Minibinder design against a DUF3144 domain-containing protein

The target is a DUF3144 domain-containing protein from Cellvibrionaceae.

Target sequence: MTNRDEELFWNLVDQFIQQANTACEEIDPGVVSASLLNAAARFNAFVVATSSLDRKEYIEEMDSSLNYLTGRYREILRDNLEDYREHYKEYIRADEKE

Starting binder sequence: SSPISLEYLGKLAQEGGEEPLRELLEEAISTGDKGYAERLYKKLNIVYFFDIEKAKKDPEVRKALEAIAEVMEALEEELAQ

Computed backbone of the complex, before any changes:
């Protein structure tokens, strides 16, 4: 695993966020947020399925996959909520000027 | 039933599982089971990138990810044969 691979990962994250911000110009942010979660869940299921040997293994590991993915998402979300808590005025104050 | 579930591999990445990771790699190499090697690689790749942000803040997670990256590199060589 190289530093270039990690840079590509973060660049892709930024590209998804940029797309969400663009959608918010026409669509309520709550709708965009829910759409992102649904898309992630669908694609994560695809990734889990393609990392399984066959249907039997996929079924046997579904609870493990669910526990892992939801646990990591909970941690990632918690870290971002804490970041917004710590930097609330910096991140949100610009919007309050309206 | 599966020794390479995401929950198990994720636990190794957080709890310093260098020895168990090496054992999984040795099984893939010694058996020559490319299906097993490919599944292990794909699942390690998932775990790696889901932990990448945490590794910025936690040196133990960074160390665990480096061990995972070494195993993934060795699996790539096995799969290329």
């Amino acid at each position: 695993m190289t530093n270039r691979d990690e840079e590509l990962f973060w660049n892709l994250v930024d590209q998804f966020i940029q797309q969400a911000n663009t959608a918010c110009e026409e669509i309520d942010p709550g709708v965009v947020s829910a759409s992102l979660l649904n898309a992630a869940a669908r694609f994560n299921a695809f990734v889990v399925a393609t990392s399984s040997l066959d249907r039997k293994e996929y079924i046997e590991e579904m609870d493990s996959s669910l526990n892992y993915l939801t646990g990591r998402y909970r941690e990632i979300l918690r870290d971002n909520l804490e970041d917004y808590r710590e930097h609330y005025k910096e991140y949100i104050r610009a919007d309050e000027k309206e | 039933s599966s020794p390479i579930s995401l929950e198990y591999l994720g636990k190794l990445a957080q709890e310093g599982g260098e020895e168990p990771l090496r054992e999984l790699l040795e099984e893939a190499i010694s058996t020559g089971d490319k299906g097993y090697a490919e599944r292990l690689y794909k699942k390690l790749n998932i775990v790696y990138f889901f932990d990448i942000e945490k590794a910025k803040k936690d040196p133990e997670v960074r160390k665990a990810l480096e061990a995972i990256a070494e195993v993934m590199e060795a699996l790539e060589e096995e799969l290329a044969q």

All structures and binding effects here are model predictions, so experiments might show something different.

1. Following D51E, in binder helix 3, the complex shows improved predicted binding. The aspartate forms a salt bridge with target R72. Glutamate keeps that bridge, lies against target R72 and Y68, and hydrogen-bonds to the tyrosine, probably because its extra methylene gives the same charge more reach. Nearby, binder K57 gains a salt bridge with target D79, although binder E53 also comes close to that acid. This candidate becomes the working design.

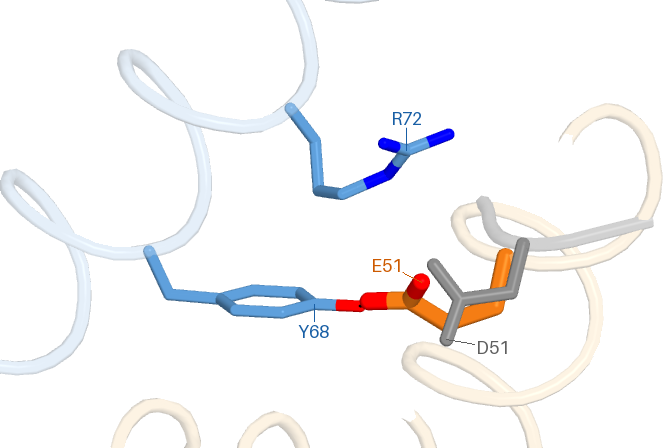
D51E beside target Y68 and R72, with the old side chain in gray, the new one in orange and target residues in blue. Each close-up shows one of several predicted models, with close polar atoms joined by dashes; the description keeps to bonds found in a majority of the models.

2. Introduced into the working design, Q14V and V47M produce a predicted loss in binding. In helix 1, Q14 only grazes target Y68 and R72, and valine makes no lasting contact. In helix 3, M47 rests on target Y68 as V47 does, but binder E51 loses its packing against that ring. The longer methionine may crowd the site, though the two edits are not tested separately. Neither is kept.

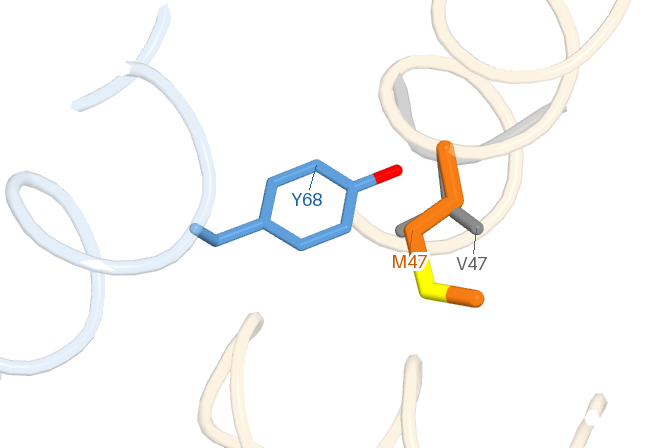
V47M beside target Y68.

3. Basically, Q14M and K42L push predicted binding neither up nor down. M14 finds no stable partner on the target. In helix 3, L42 still sits against target S51 but cannot make the lysine's hydrogen bond to the backbone of target T50. Binder S5 gains contact with target E61, while binder E51 stops packing against target Y68. The lysine's hydrogen bond appears dispensable, and the working design stays as it is.

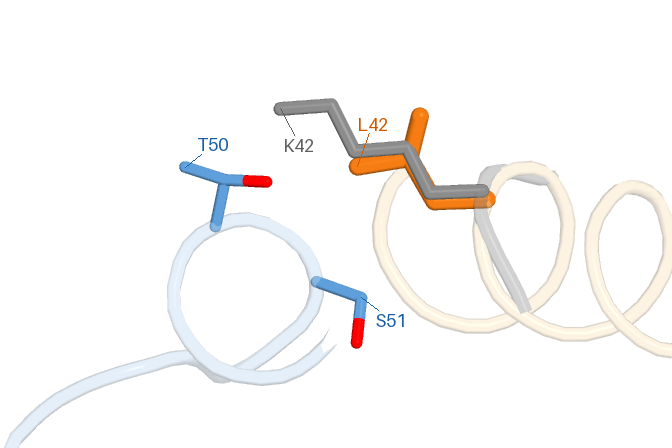
K42L beside target T50 and S51.

4. There is reason to expect that I52V makes binding neither stronger nor weaker. Both side chains reach from helix 3 to target E6, F9 and W10. Valine is also branched and nonpolar, and it seems to cover this partly aromatic patch adequately with one carbon fewer. The working design retains I52.

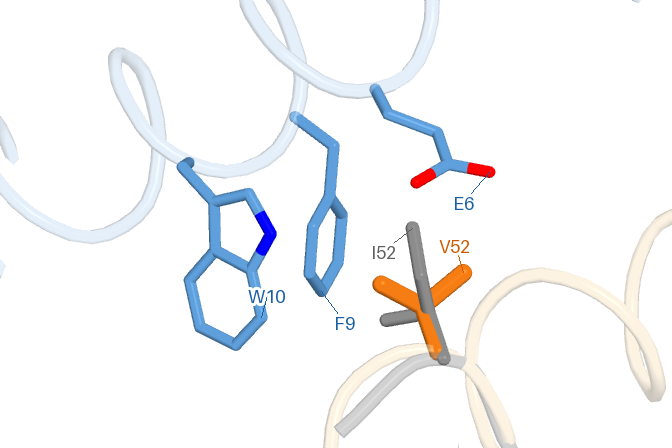
I52V beside target E6, F9 and W10.

5. The thing to know about L6P, N45D, F49L and E51D is that together they greatly weaken the predicted interaction. The candidate cannot be placed reliably on the target, so its contacts are unknown. In the working design, L6 lies against target S65 and Y68, N45 brushes target M1, F49 covers target M1, D5 and F9, and E51 engages target Y68 and R72. Proline may disturb helix 1, and E51D reverses an earlier gain, but no single edit can be blamed. All are dropped.

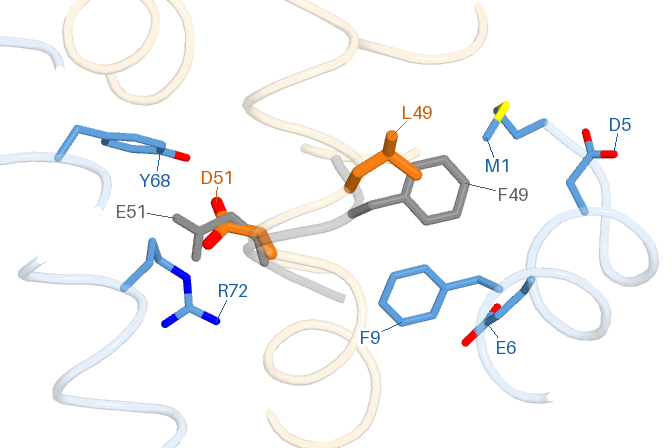
E51D and F49L with target M1, D5, E6, F9, Y68 and R72.

6. Following K43Q and E51Y, the complex shows severely impaired binding in the model. Again there is no trustworthy bound arrangement from which to read new contacts. Before the edits, K43 touches target S51 and forms salt bridges with target E57 and E61, while E51 pairs with target R72. Removing complementary charges from both of these helix 3 sites is a plausible cause, as is the bulk of tyrosine. Neither edit is carried forward.

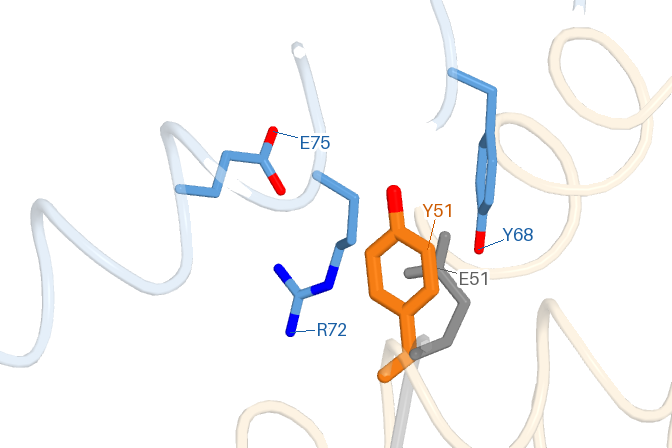
E51Y beside target Y68, R72 and E75.

7. Introduced into helix 1 of the working design, G10R produces a loss in computed binding. Glycine hardly reaches target Y68, whereas arginine lies against it, and binder P3 and I4 pick up contacts with target E61. In exchange, binder S5 and E7 lose their hydrogen bonds to target S64, and binder L6 leaves target S65. The large side chain seems to displace the start of the helix. G10 stays.

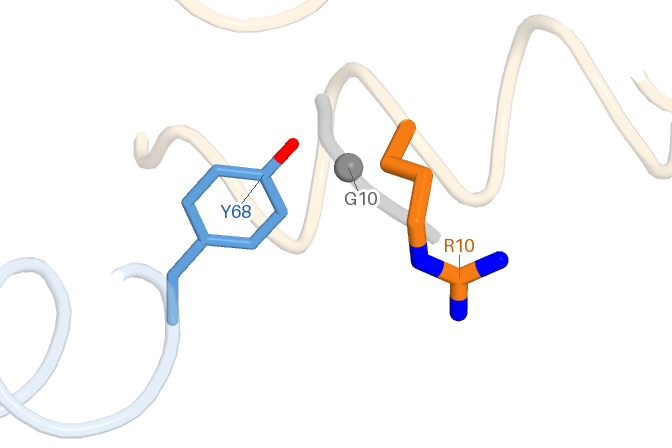
G10R beside target Y68.

8. Basically, K42Q leaves predicted binding about where it is. Glutamine stays against target S51 and gives up the hydrogen bond to the backbone of target T50. This matches the leucine result and, as a lone edit, is better evidence that neither that bond nor the positive charge matters much here. The working design keeps K42.

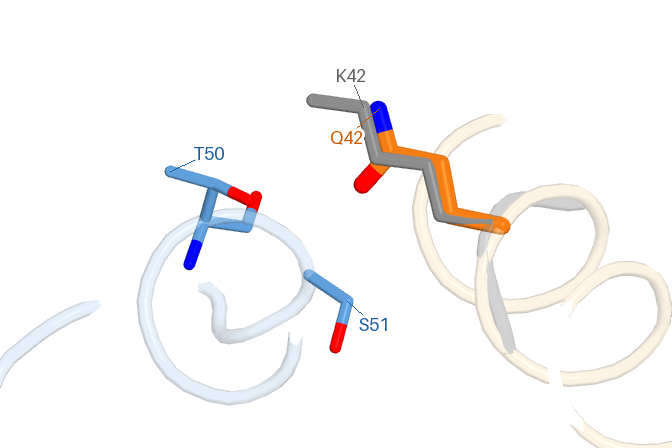
K42Q beside target T50 and S51.

9. There is reason to expect that Y48M and K56F, both in helix 3, make binding weaker. Y48 contacts target M1 and E6 and hydrogen-bonds to the latter, while methionine, lacking a hydroxyl, holds only target M1. K56 lies along target W10, but phenylalanine merely skims target E6. Binder I52 gains contact with target M1 as binder M72 loses it, and binder F49 leaves target D5. Either edit could account for the decline, and both are discarded.

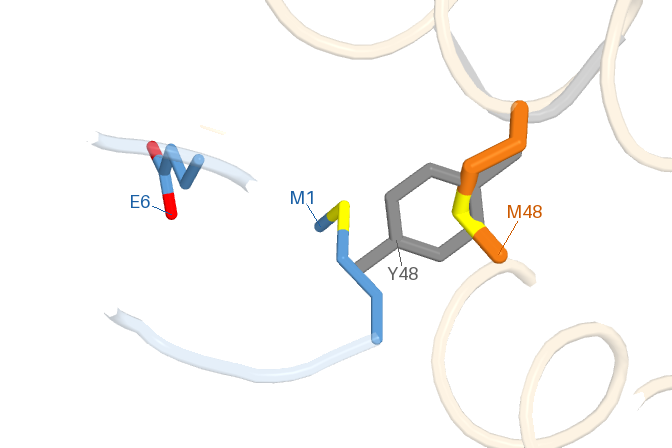
Y48M beside target M1 and E6.

10. The thing to know about R39H and E53D, both in helix 3, is that they strengthen the modelled interaction. Histidine keeps the arginine's packing against target S52, L53 and E57, and trades its salt bridge with target E57 for hydrogen bonds to the backbone of target S51 and L53. D53 remains on target W10 and near the like charge of target D79, and adds a salt bridge with target R72. Binder K54 also settles against that arginine, while binder K43 loses its hold on target S51 and E61. The new polar contacts may outweigh these losses, though the credit cannot be divided. This candidate becomes the working design.

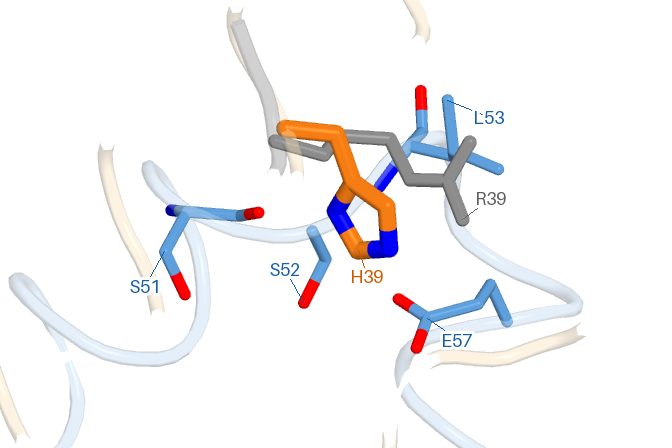
R39H beside target S51, S52, L53 and E57.

11. Following F49Y, the complex shows essentially unchanged predicted binding. Phenylalanine at this helix 3 position touches target M1, D5 and F9, whereas tyrosine touches only target F9. The contact between aromatic rings is therefore likely to be the part that counts. The edit is not adopted from this candidate.

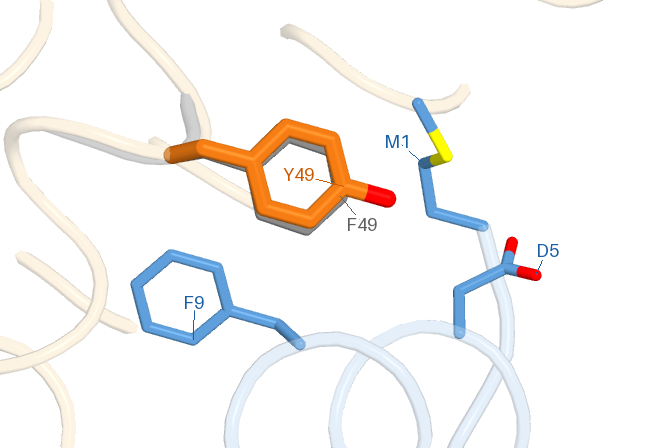
F49Y beside target M1, D5 and F9.

12. Introduced into the working design, K43E produces a predicted loss in binding. The lysine's salt bridge with target E57 disappears, and the new carboxylate sits close to target E61. Binder H39 gains a hydrogen bond to target E57 but loses its packing against target S52 and its bond to the backbone of target L53. Repulsion from this acidic patch is the likely explanation, and the edit is rejected.

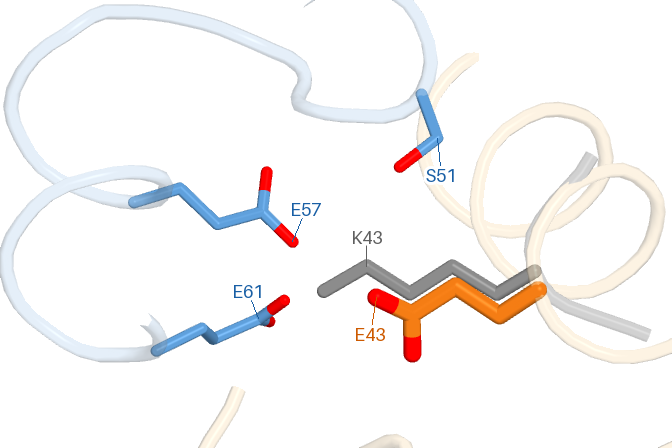
K43E beside target S51, E57 and E61.

13. Basically, K43R, N45S, F49Y and I52M, all in helix 3, push predicted binding upward. R43 keeps the salt bridge with target E57, rests against target S51 and hydrogen-bonds to target S51 and S52, as suits a guanidinium group rich in donors. S45 gives up a faint contact with target M1, Y49 again holds only target F9, and M52 reaches target M1 as well as E6 and F9. Binder Y48 gains packing and a hydrogen bond with target D5, and binder D53 meets target I76. Binder S5 loses its bond to target S64, and binder H39 loses some contact with target L53 and E57. Since F49Y alone is neutral, R43 and M52 are plausible contributors, but neither is isolated. All these edits enter the working design.

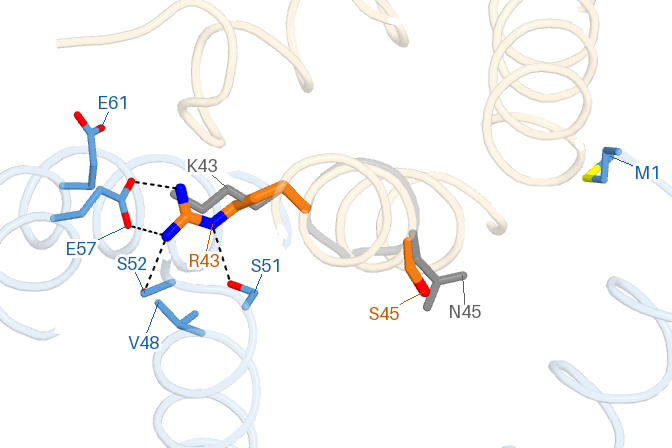
K43R and N45S with target M1, V48, S51, S52, E57 and E61.

14. There is reason to expect that L6V and R43L make binding much weaker. V6 keeps the leucine's contacts with target S65 and Y68 and adds target S64, although neighbouring binder E7 lets go of target N67. L43 loses the arginine's salt bridge and hydrogen bonds and scarcely meets target S51 and E61. Binder H39 shifts from target S52 toward E57. A nonpolar residue facing the serines and acids looks like the larger problem, though L6V may contribute. Neither edit is kept.

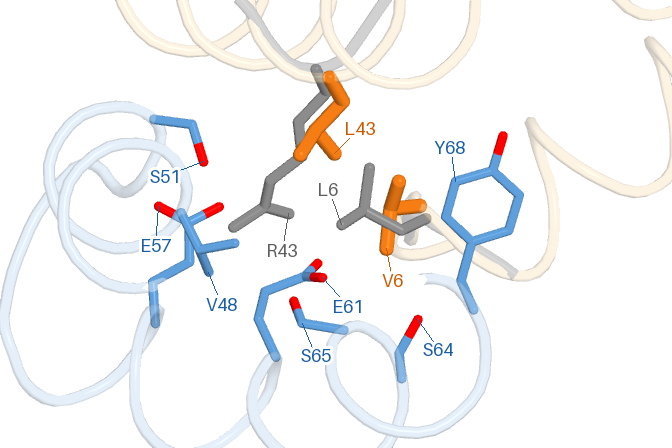
L6V and R43L with target V48, S51, E57, E61, S64, S65 and Y68.

15. The thing to know about E7L and Y49I is that they sharply weaken the predicted interaction. In helix 1, L7 retains the backbone hydrogen bond to target S64 and touches target Y68, but loses the glutamate's packing and hydrogen bond with target N67. I49 only just reaches target F9, where the tyrosine makes steady contact. Packing also lapses between binder R43 and target S51, and between binder D53 and target I76. Losing a polar partner and losing an aromatic ring may both matter. The working design is unchanged.

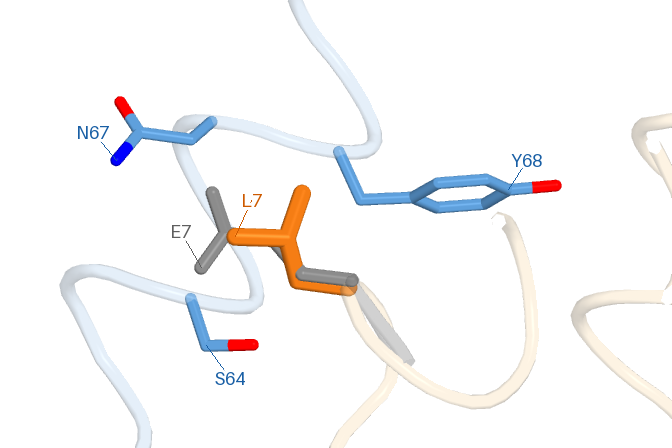
E7L beside target S64, N67 and Y68.

16. Following V47A and E51D, the complex shows impaired computed binding. Alanine largely loses the valine's contact with target Y68. D51 still pairs with target R72, but lacks the hydrogen bond to target Y68 and approaches the like charge of target E75. Target R72 gains contacts with binder G10 and Q14 while losing its hydrogen bond with binder F50 and its salt bridge with binder D53. Both new side chains seem too short to hold target Y68, and neither is kept.

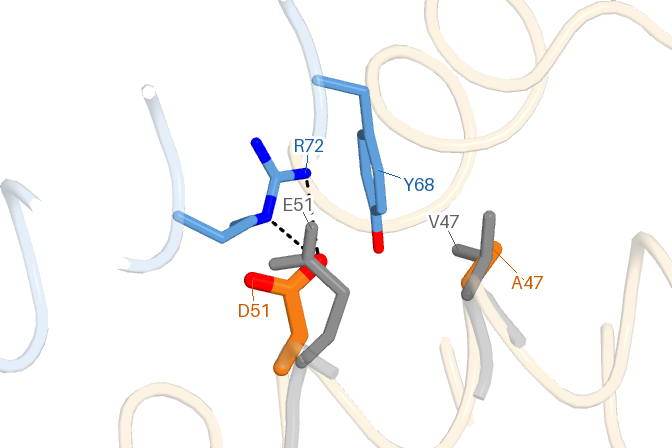
E51D and V47A beside target Y68 and R72.

The best design overall is candidate 13, which carries R39H, K43R, N45S, F49Y, D51E, I52M and E53D. It is predicted to bind far better than the starting design, and its interface is modelled with confidence.

Final binder sequence: SSPISLEYLGKLAQEGGEEPLRELLEEAISTGDKGYAEHLYKRLSIVYYFEMDKAKKDPEVRKALEAIAEVMEALEEELAQ

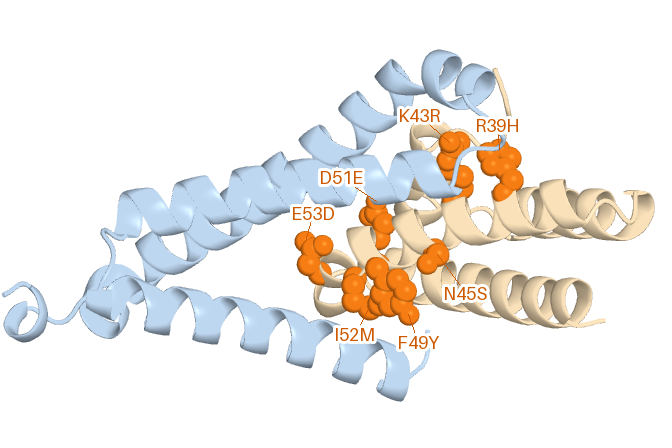
The whole final complex, with the target in pale blue, the binder in pale orange and side chains that differ from the start as orange spheres.

The predictions favor an interface carried by binder helix 3, with charges matched to the target. Position 51 does best with glutamate, which reaches both target Y68 and R72, and this is the only gain traced to a single edit. Position 43 favors a positive side chain facing target E57, with arginine also bonding to target S51 and S52. Histidine at 39, against the target's S51–L53 backbone, and aspartate at 53, beside target R72, are favored as a pair.

For packing, the predictions favor phenylalanine or tyrosine at binder position 49 and a nonpolar side chain at 52, both against target F9. Evidence from combined edits also supports keeping binder L6 and V47 against target Y68, binder Y48 near the target's N-terminal acids, and binder E7 beside target N67. Position 42 is tolerant, accepting lysine, glutamine or leucine.

The changes to avoid, according to these predictions, are an acid at binder position 43 and a residue as bulky as arginine at 10. Candidates that neutralize 43, replace the glutamate at 51 or remove the ring at 48 or 49 also fare poorly, though always alongside other edits.